Interviewer: What surface does this antibody Fv cover on its target, an ABM domain-containing protein?

Target: MFARHVAVKLRPGTLAEFTRVMDNEILPWLRKQKGFLDAITLAVPGGREIVSVSFWDQEESAQVYNSMGYPEVLEILKKILAGTPQVRTFDVVSSTLQKVDLPKTVSSTGRGHRHGDSTTAADRAHRV

Starting design: VH: QVQLQQSGAELARPGASVKLSCKATGYTFTKYPIQWVKQRPGQGMEWIGAIHLGRGVTRYTQKFKGKATLTADKSSSTAFMQLRSLASEDSAVYYCAREWGNFNYYAIDYWGQGTTLTVSS VL: QAVVTQESALTTSPGETVTLTCRSSTGADPVYKEFNWVQEKPDHLFTGLIGGTSIRVPGVPARFSGSLIGDKAALTITGAQTEDEAIYFCALFAGGNIVFGGGTKLTVL

A model of the two together, with the target as the first chain:
Amino acid sequence: MFARHVAVKLRPGTLAEFTRVMDNEILPWLRKQKGFLDAITLAVPGGREIVSVSFWDQEESAQVYNSMGYPEVLEILKKILAGTPQVRTFDVVSSTLQKVDLPKTVSSTGRGHRHGDSTTAADRAHRV
Amino acid sequence: QVQLQQSGAELARPGASVKLSCKATGYTFTKYPIQWVKQRPGQGMEWIGAIHLGRGVTRYTQKFKGKATLTADKSSSTAFMQLRSLASEDSAVYYCAREWGNFNYYAIDYWGQGTTLTVSS
Amino acid sequence: QAVVTQESALTTSPGETVTLTCRSSTGADPVYKEFNWVQEKPDHLFTGLIGGTSIRVPGVPARFSGSLIGDKAALTITGAQTEDEAIYFCALFAGGNIVFGGGTKLTVL
Repeated sequence: MFARHVAVKLRPGTLAEFTRVMDNEILPWLRKQKGFLDAITLAVPGGREIVSVSFWDQEESAQVYNSMGYPEVLEILKKILAGTPQVRTFDVVSSTLQKVDLPKTVSSTGRGHRHGDSTTAADRAHRV
Repeated sequence: QVQLQQSGAELARPGASVKLSCKATGYTFTKYPIQWVKQRPGQGMEWIGAIHLGRGVTRYTQKFKGKATLTADKSSSTAFMQLRSLASEDSAVYYCAREWGNFNYYAIDYWGQGTTLTVSS
Repeated sequence: QAVVTQESALTTSPGETVTLTCRSSTGADPVYKEFNWVQEKPDHLFTGLIGGTSIRVPGVPARFSGSLIGDKAALTITGAQTEDEAIYFCALFAGGNIVFGGGTKLTVL
């Protein structure tokens, strides 16, 4: 599993508009992308800094989004953003999120607290 | 190393269709989009569209919607462009080119040699 | 749709520094717009030089650099060489679309 981390600053006073556009326009479309698993968007309290992380089944899925979709997302957001977004990418090595499920041999560790691999490591820890 | 090999010159009649090819070697074909570009003397260069070769996801400029169809065959590492309802203004050199990027920028780095299409009355 | 404008021709000499410019009719926007530079040599030999406005494609000689100067993209050749005689195209990436300029013919005397 693969993560796409985007850091960006908003123009003053635009957090509510950003949230509305994300929830009503961008995320509904993004959920339909092949290989999309989940996303979370974080804001610095009292600030204008945003971190948005999307999770993908594999790097190819994120590359297709990056090449064929992300430029349009930036076009939609251009008047809300105060600077160039910074993108970083990651392999997902541990997760408690249900939709970000890691295939692994966790049963060999003897600490498996969970049901099938479609659940996150957090669900395994919570029940087990 | 990276190479985009385009199909040979085409001669067509008005109203016909033609299918141009672009075979990629020297890299993972499915990882990067292929761009398609039209060049006519005195008209400069026009972007037609792009295809991501792993998933067949396409984009087109408005002018070429309905005119061009982009496809790909993963097993042969080949991208295709079909042009329909040919007219004299479709006579041009057509290029495929690779888009490369690292999630923070986009670059057109490698180009095919071009395919000349002549539409004769 | 944006119109991308370049000088039609420039002349320089070996060893000189020359700057080619590229302007979008819709202006510069560092959030979602970026420029590429592509070299065309005789017999339709195209080579990408610059992506992301300022990032040199791997293998491109260090004398080529890209930048923004005001609202224009710029390709600078520091210490031009005779083999740099070519047509240089600017390409604007905006919103997932690509718009090419008309090209600048660079003559190196």

Designer: Mainly a helical stretch from Glu60 to Lys78, plus neighbouring loops and strands. Binder residues are marked VH or VL, and the rest are the target's, all numbered sequentially along each chain. Every structure and outcome here is computed, with nothing measured in an assay.

Interviewer: The first trial makes VH Lys31 to Pro and VL Gly95 to Pro. Is predicted binding lower or higher?

Designer: Essentially the same, so the start remains the working design. VH Pro31 gives up Gln63, which VH Tyr32 picks up. VL Pro95 settles against Leu74 and Glu75 while VL Tyr32 stops packing against Glu75, so the exchanges may cancel.

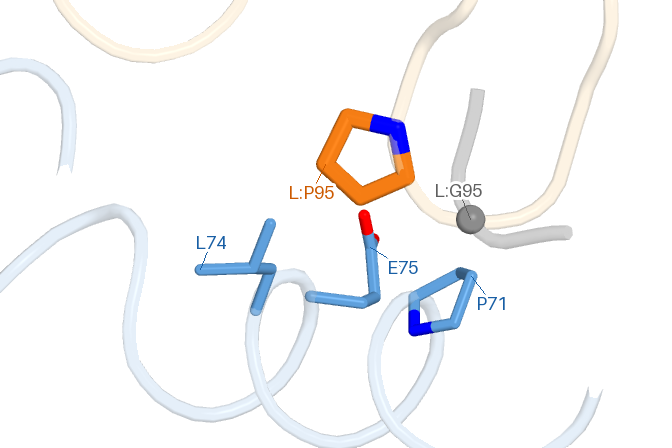
VL Gly95 to Pro, with the old residue gray, the new orange, and target Pro71, Leu74 and Glu75 blue. In every panel, a dashed line is a polar contact in that particular model; the text counts only contacts that most of the models share.

Interviewer: Claim: VH Gly101 to Thr with VL Asn97 to Tyr makes a better binder. Agree or disagree?

Designer: Agree, it is predicted to bind better, and both mutations stay. Neither position had a steady contact; now VH Thr101 hydrogen-bonds to Asn66, and VH Tyr106 gains a bond there too. VL Tyr97 finds no steady partner, so polar pairing with Asn66 is the likelier cause.

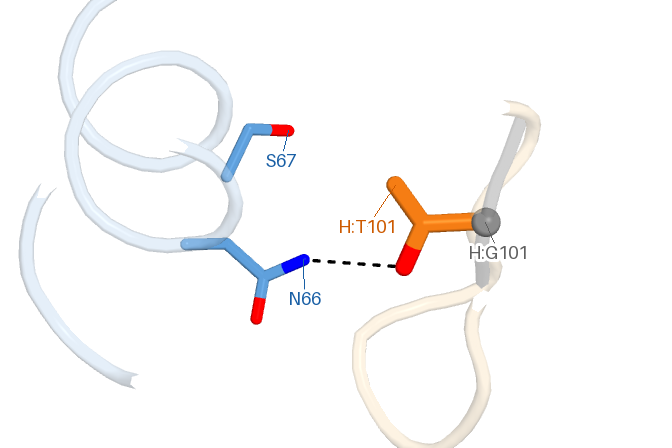
VH Gly101 to Thr beside Asn66 and Ser67.

Interviewer: What's the outcome of VH Asn104 to Leu with VH Tyr106 to Asn?

Designer: A large predicted reduction. The original residues hydrogen-bond to the backbones of Val87 and Asn66, respectively. Leucine's side chain cannot do that, and asparagine may be too short, but the variant cannot be placed reliably enough to check.

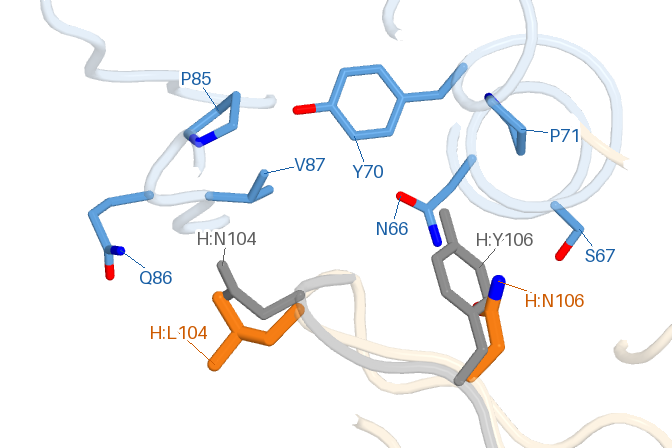
VH Asn104 to Leu and VH Tyr106 to Asn near Asn66, Pro71 and Val87.

Interviewer: Does VH Phe103 to Val with VL Pro30 to Asn enhance affinity?

Designer: No, predicted affinity is diminished. The VH Phe103 ring nestles among Phe2, Ala62, Gln63, Asn66, Val87 and Thr89, and the smaller valine reaches only Asn66, Val87 and Thr89. VL Asn30 also loses the backbone hydrogen bonding to Thr84. Either loss could matter.

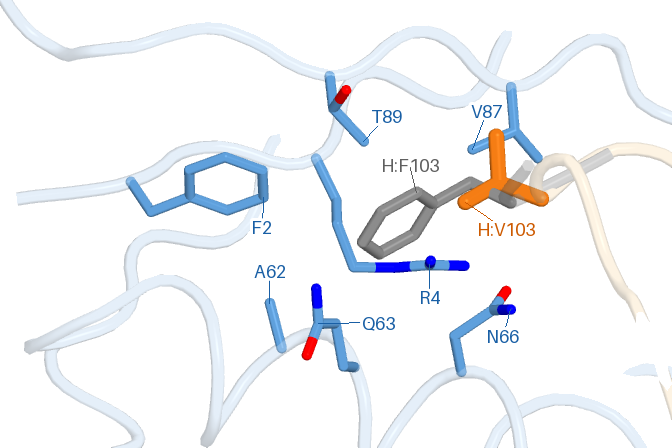
VH Phe103 to Val among Phe2, Asn66, Val87 and Thr89.

Interviewer: Is binding lower or higher after VH Gly54 to Ala and VL Tyr32 to Phe?

Designer: Higher in the prediction, and both carry forward. VH Ala54 rests against Glu60, which glycine only grazed. VL Phe32 keeps Leu74 and adds Lys78 and Leu81, perhaps because a ring without a hydroxyl suits those leucines and the lysine's hydrocarbon stem. Neither mutation is tested alone.

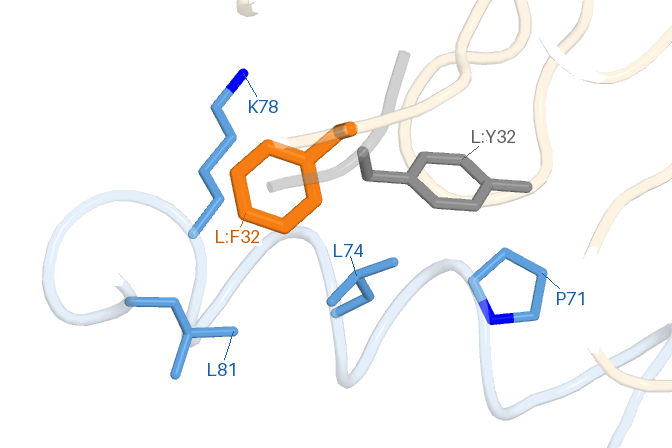
VL Tyr32 to Phe beside Leu74, Lys78 and Leu81.

Interviewer: Claim: VH Ala54 to Val, VH Phe103 to Leu, VL Phe32 to Met and VL Gly95 to Ile together improve binding. Agree or disagree?

Designer: Disagree; predicted binding is far worse. Both rings had been well packed, around Val87 and Leu81 respectively. Removing them while enlarging two small residues may spoil the fit, though no dependable pose emerges.

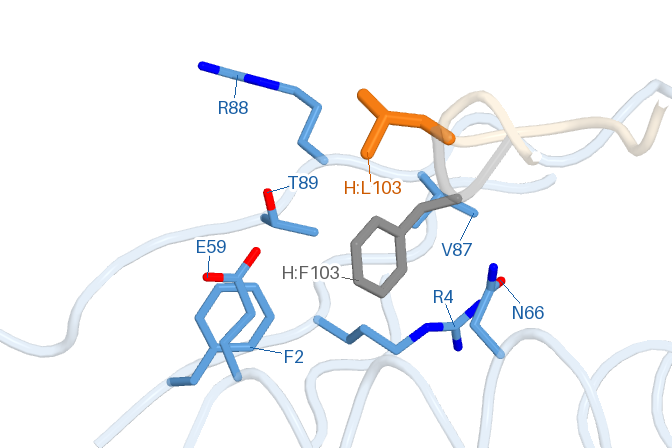
VH Phe103 to Leu, laid onto the earlier pose, near Phe2, Asn66 and Val87.

Interviewer: What comes of VH Arg55 to Gln with VL Val57 to Ile?

Designer: No meaningful predicted shift, so neither stays. VH Gln55 still touches Lys34 and Val64 but loses arginine's salt bridge to Glu60 and hydrogen bonds to Lys34 and Ser61. Removing a positive charge beside Lys34 may compensate. VL position 57 has no steady contact either way.

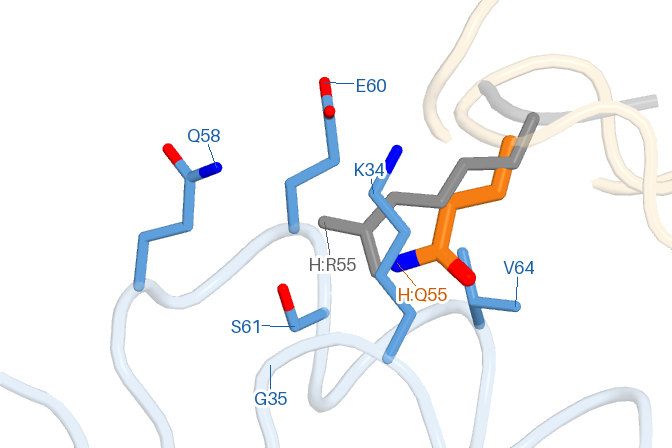
VH Arg55 to Gln near Lys34, Glu60, Ser61 and Val64.

Interviewer: Does VH His52 to Asn with VH Phe103 to Gln enhance affinity?

Designer: No, modelled affinity is greatly diminished. VH Asn52 retains Val64 and Met68 and adds a hydrogen bond to Ser67. VH Gln103 keeps only Asn66 and Val87 from the ring's pocket, making lost aromatic packing the main suspect.

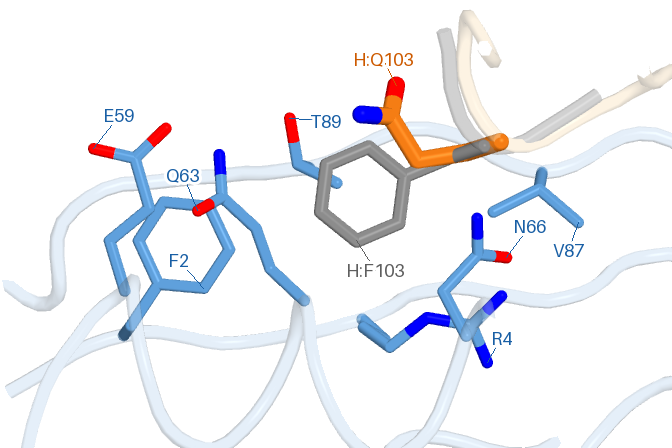
VH Phe103 to Gln among Phe2, Arg4, Asn66 and Val87.

Interviewer: Is binding lower or higher after VH Arg55 to Gln and VH Tyr106 to Arg?

Designer: Neither; it is predicted to be about the same, and the working design stands. VH Gln55 again drops the salt bridge. VH Arg106 loses tyrosine's bonds to Asn66 and merely brushes Pro71. New contacts, VH His52 with Gln63 and VH Phe103 with Glu59, may offset that.

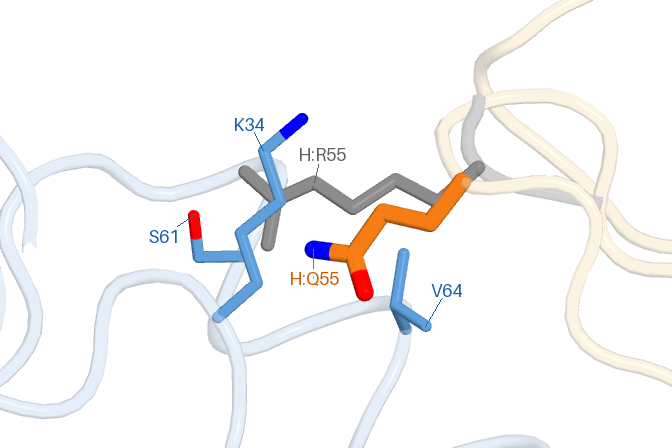
VH Arg55 to Gln near Lys34, Ser61 and Val64, with the old binder laid onto the new pose.

Interviewer: Claim: VH Arg55 to Gln and VH Tyr106 to Arg, joined by VL Ala28 to Asp and VL Ala94 to Val, beat the working design. Agree or disagree?

Designer: Agree, predicted binding is better, and all four are kept. VL Asp28 forms a salt bridge with Lys78 where alanine had no steady contact, despite the like charge of nearby Glu75. VL Val94 only skims Glu72 and Glu75, but the adjacent VL Gly95 backbone now bonds to Glu75. Since the VH pair alone is neutral, the VL pair probably makes the difference.

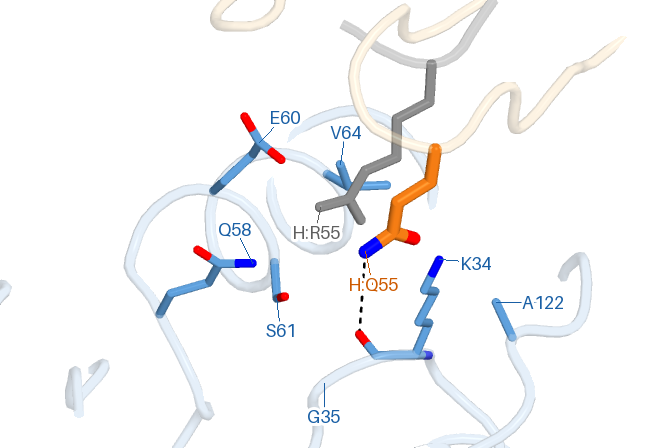
VH Arg55 to Gln beside Lys34, Glu60 and Val64.

Interviewer: What's the outcome of VH His52 to Leu with VL Gly95 to Arg?

Designer: A large computed reduction. VH Leu52 trades Met68 for Ser67. VL Arg95 gains a salt bridge with Glu72 but forfeits the backbone bond to Glu75. The new charge pair apparently cannot repay those losses.

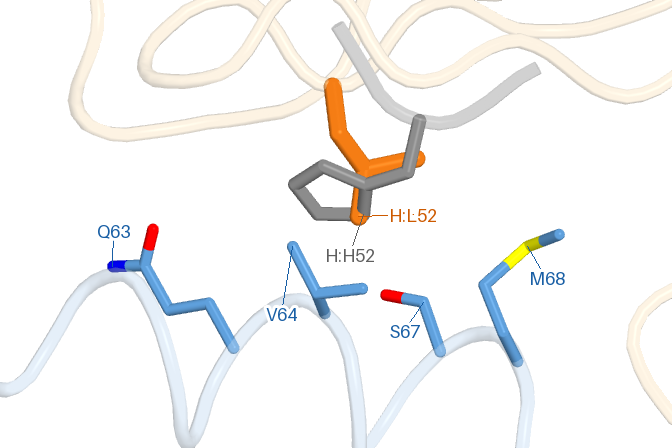
VH His52 to Leu near Val64, Ser67 and Met68.

Interviewer: Do VH Thr58 to Tyr, VH Arg59 to Tyr, VL Phe32 to Trp and VL Tyr97 to Leu enhance affinity?

Designer: No, predicted affinity falls sharply. VH Tyr59 loses arginine's bond to the Met68 backbone, VH Tyr58 reaches Arg124, and VL Leu97 lets go of Val128. VL Trp32 keeps phenylalanine's partners. The binder shifts, possibly to accommodate the added bulk.

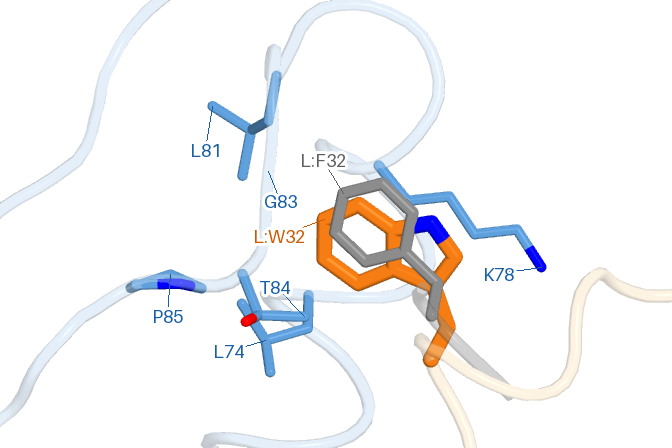
VL Phe32 to Trp beside Lys78, Leu81, Gly83 and Thr84.

Interviewer: Is binding lower or higher after VH Pro33 to Asp and VH Val57 to Met?

Designer: Far lower, as modelled. VH Asp33 hydrogen-bonds to Ser67 where proline packed, and VH Met57 keeps Val64 and Met68. Packing at Pro71 and Thr84 is lost elsewhere, but the contacts hardly explain such a drop. Burying a charge may be costly.

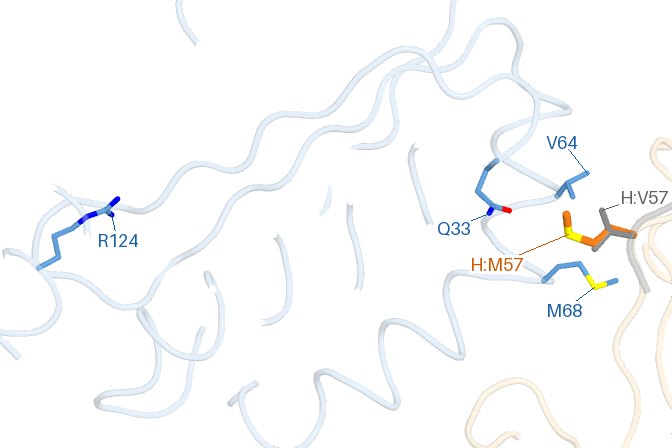
VH Val57 to Met near Val64 and Met68.

Interviewer: Claim: VH Thr30 to Asn, VH Glu99 to Ile, VH Thr101 to Gln and VL Gly95 to Tyr give a better binder. Agree or disagree?

Designer: Disagree; it is expected to bind far worse. VH Asn30 loses threonine's bond to Glu60. VH Gln101 bonds to Ser67, while VH Ile99 loses a faint contact there. VL Tyr95 lies along the helix from Pro71 to Lys78 but lacks the backbone bond to Glu75. Extra contact seems a poor substitute for the lost bonds.

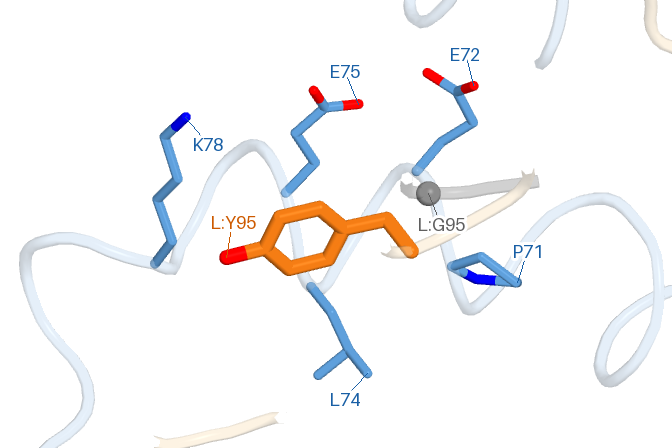
VL Gly95 to Tyr beside Pro71, Leu74, Glu75 and Lys78.

Interviewer: What results from VH Pro33 to Phe, VH Ala50 to Leu, VL Val31 to Ile and VL Phe32 to Tyr?

Designer: A large reduction in predicted binding. VH Phe33 and VH Leu50 both press against Met68, and the pose moves. VL Ile31 takes over Lys78 and Leu81, while VL Tyr32 ends up at Pro71. Every side chain grows, so crowding is plausible.

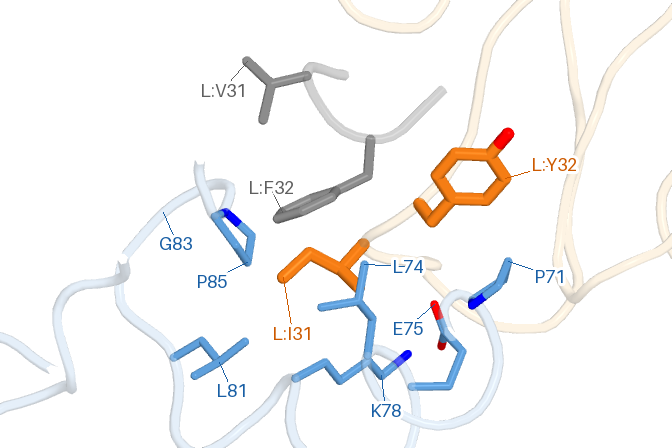
VL Phe32 to Tyr and VL Val31 to Ile near Pro71, Lys78 and Leu81, with the old binder laid onto the new pose.

Interviewer: Does VL Val94 to Ile with VL Tyr97 to Asp enhance affinity?

Designer: No, predicted affinity is comparable, and neither is kept. VL Ile94, like valine, only grazes Glu72 and Glu75. VL Asp97 loses Val128 and sits near the like-charged Glu72 at little apparent cost, suggesting tolerant positions.

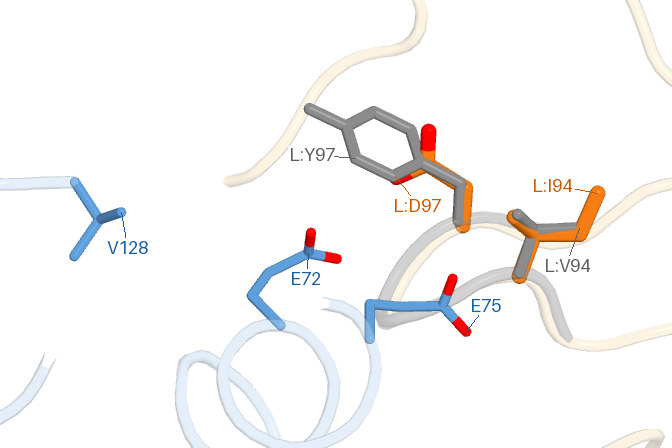
VL Tyr97 to Asp and VL Val94 to Ile near Glu72, Glu75 and Val128.

Interviewer: Which design is best overall?

Designer: The one from the tenth trial, predicted to bind far better than the start, with a confidently modelled interface. It carries VH Ala54, Gln55, Thr101 and Arg106, and VL Asp28, Phe32, Val94 and Tyr97.

Final design: VH: QVQLQQSGAELARPGASVKLSCKATGYTFTKYPIQWVKQRPGQGMEWIGAIHLAQGVTRYTQKFKGKATLTADKSSSTAFMQLRSLASEDSAVYYCAREWTNFNYRAIDYWGQGTTLTVSS VL: QAVVTQESALTTSPGETVTLTCRSSTGDDPVFKEFNWVQEKPDHLFTGLIGGTSIRVPGVPARFSGSLIGDKAALTITGAQTEDEAIYFCALFVGGYIVFGGGTKLTVL

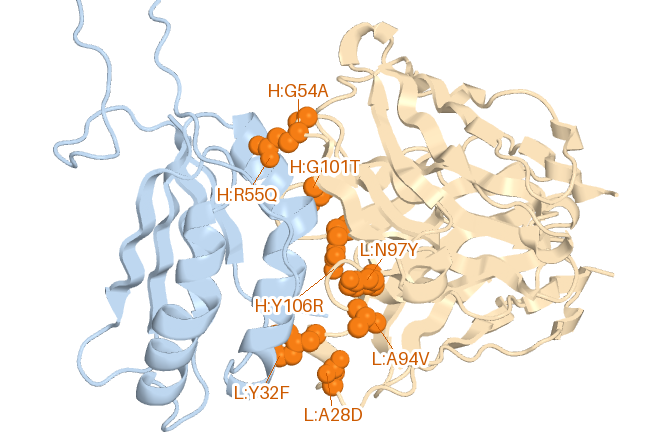
The final complex, with the target pale blue, the binder pale orange and side chains that differ from the start as orange spheres.

Interviewer: What does this target want from a binder?

Designer: The predictions favor two phenylalanine anchors: VH Phe103 in the pocket around Phe2, Asn66 and Val87, and VL Phe32 against Lys78 and Leu81. They also favor compact packing by VH Pro33, His52 and Val57 over the target's Val64, Ser67 and Met68, and an acidic VL Asp28 facing Lys78. Hydrogen bonds complete the fit, from VH Thr30 to Glu60, VH Asn104 to the Val87 backbone, and the VL Gly95 backbone to Glu75.

Because the mutations come in groups, individual blame is uncertain. Still, the predictions argue against removing the ring at VH 103 or putting charge or bulk at VH 33. At VL 95, proline is tolerated in the starting design, but every variant with a larger residue fares far worse, so they favor keeping it small.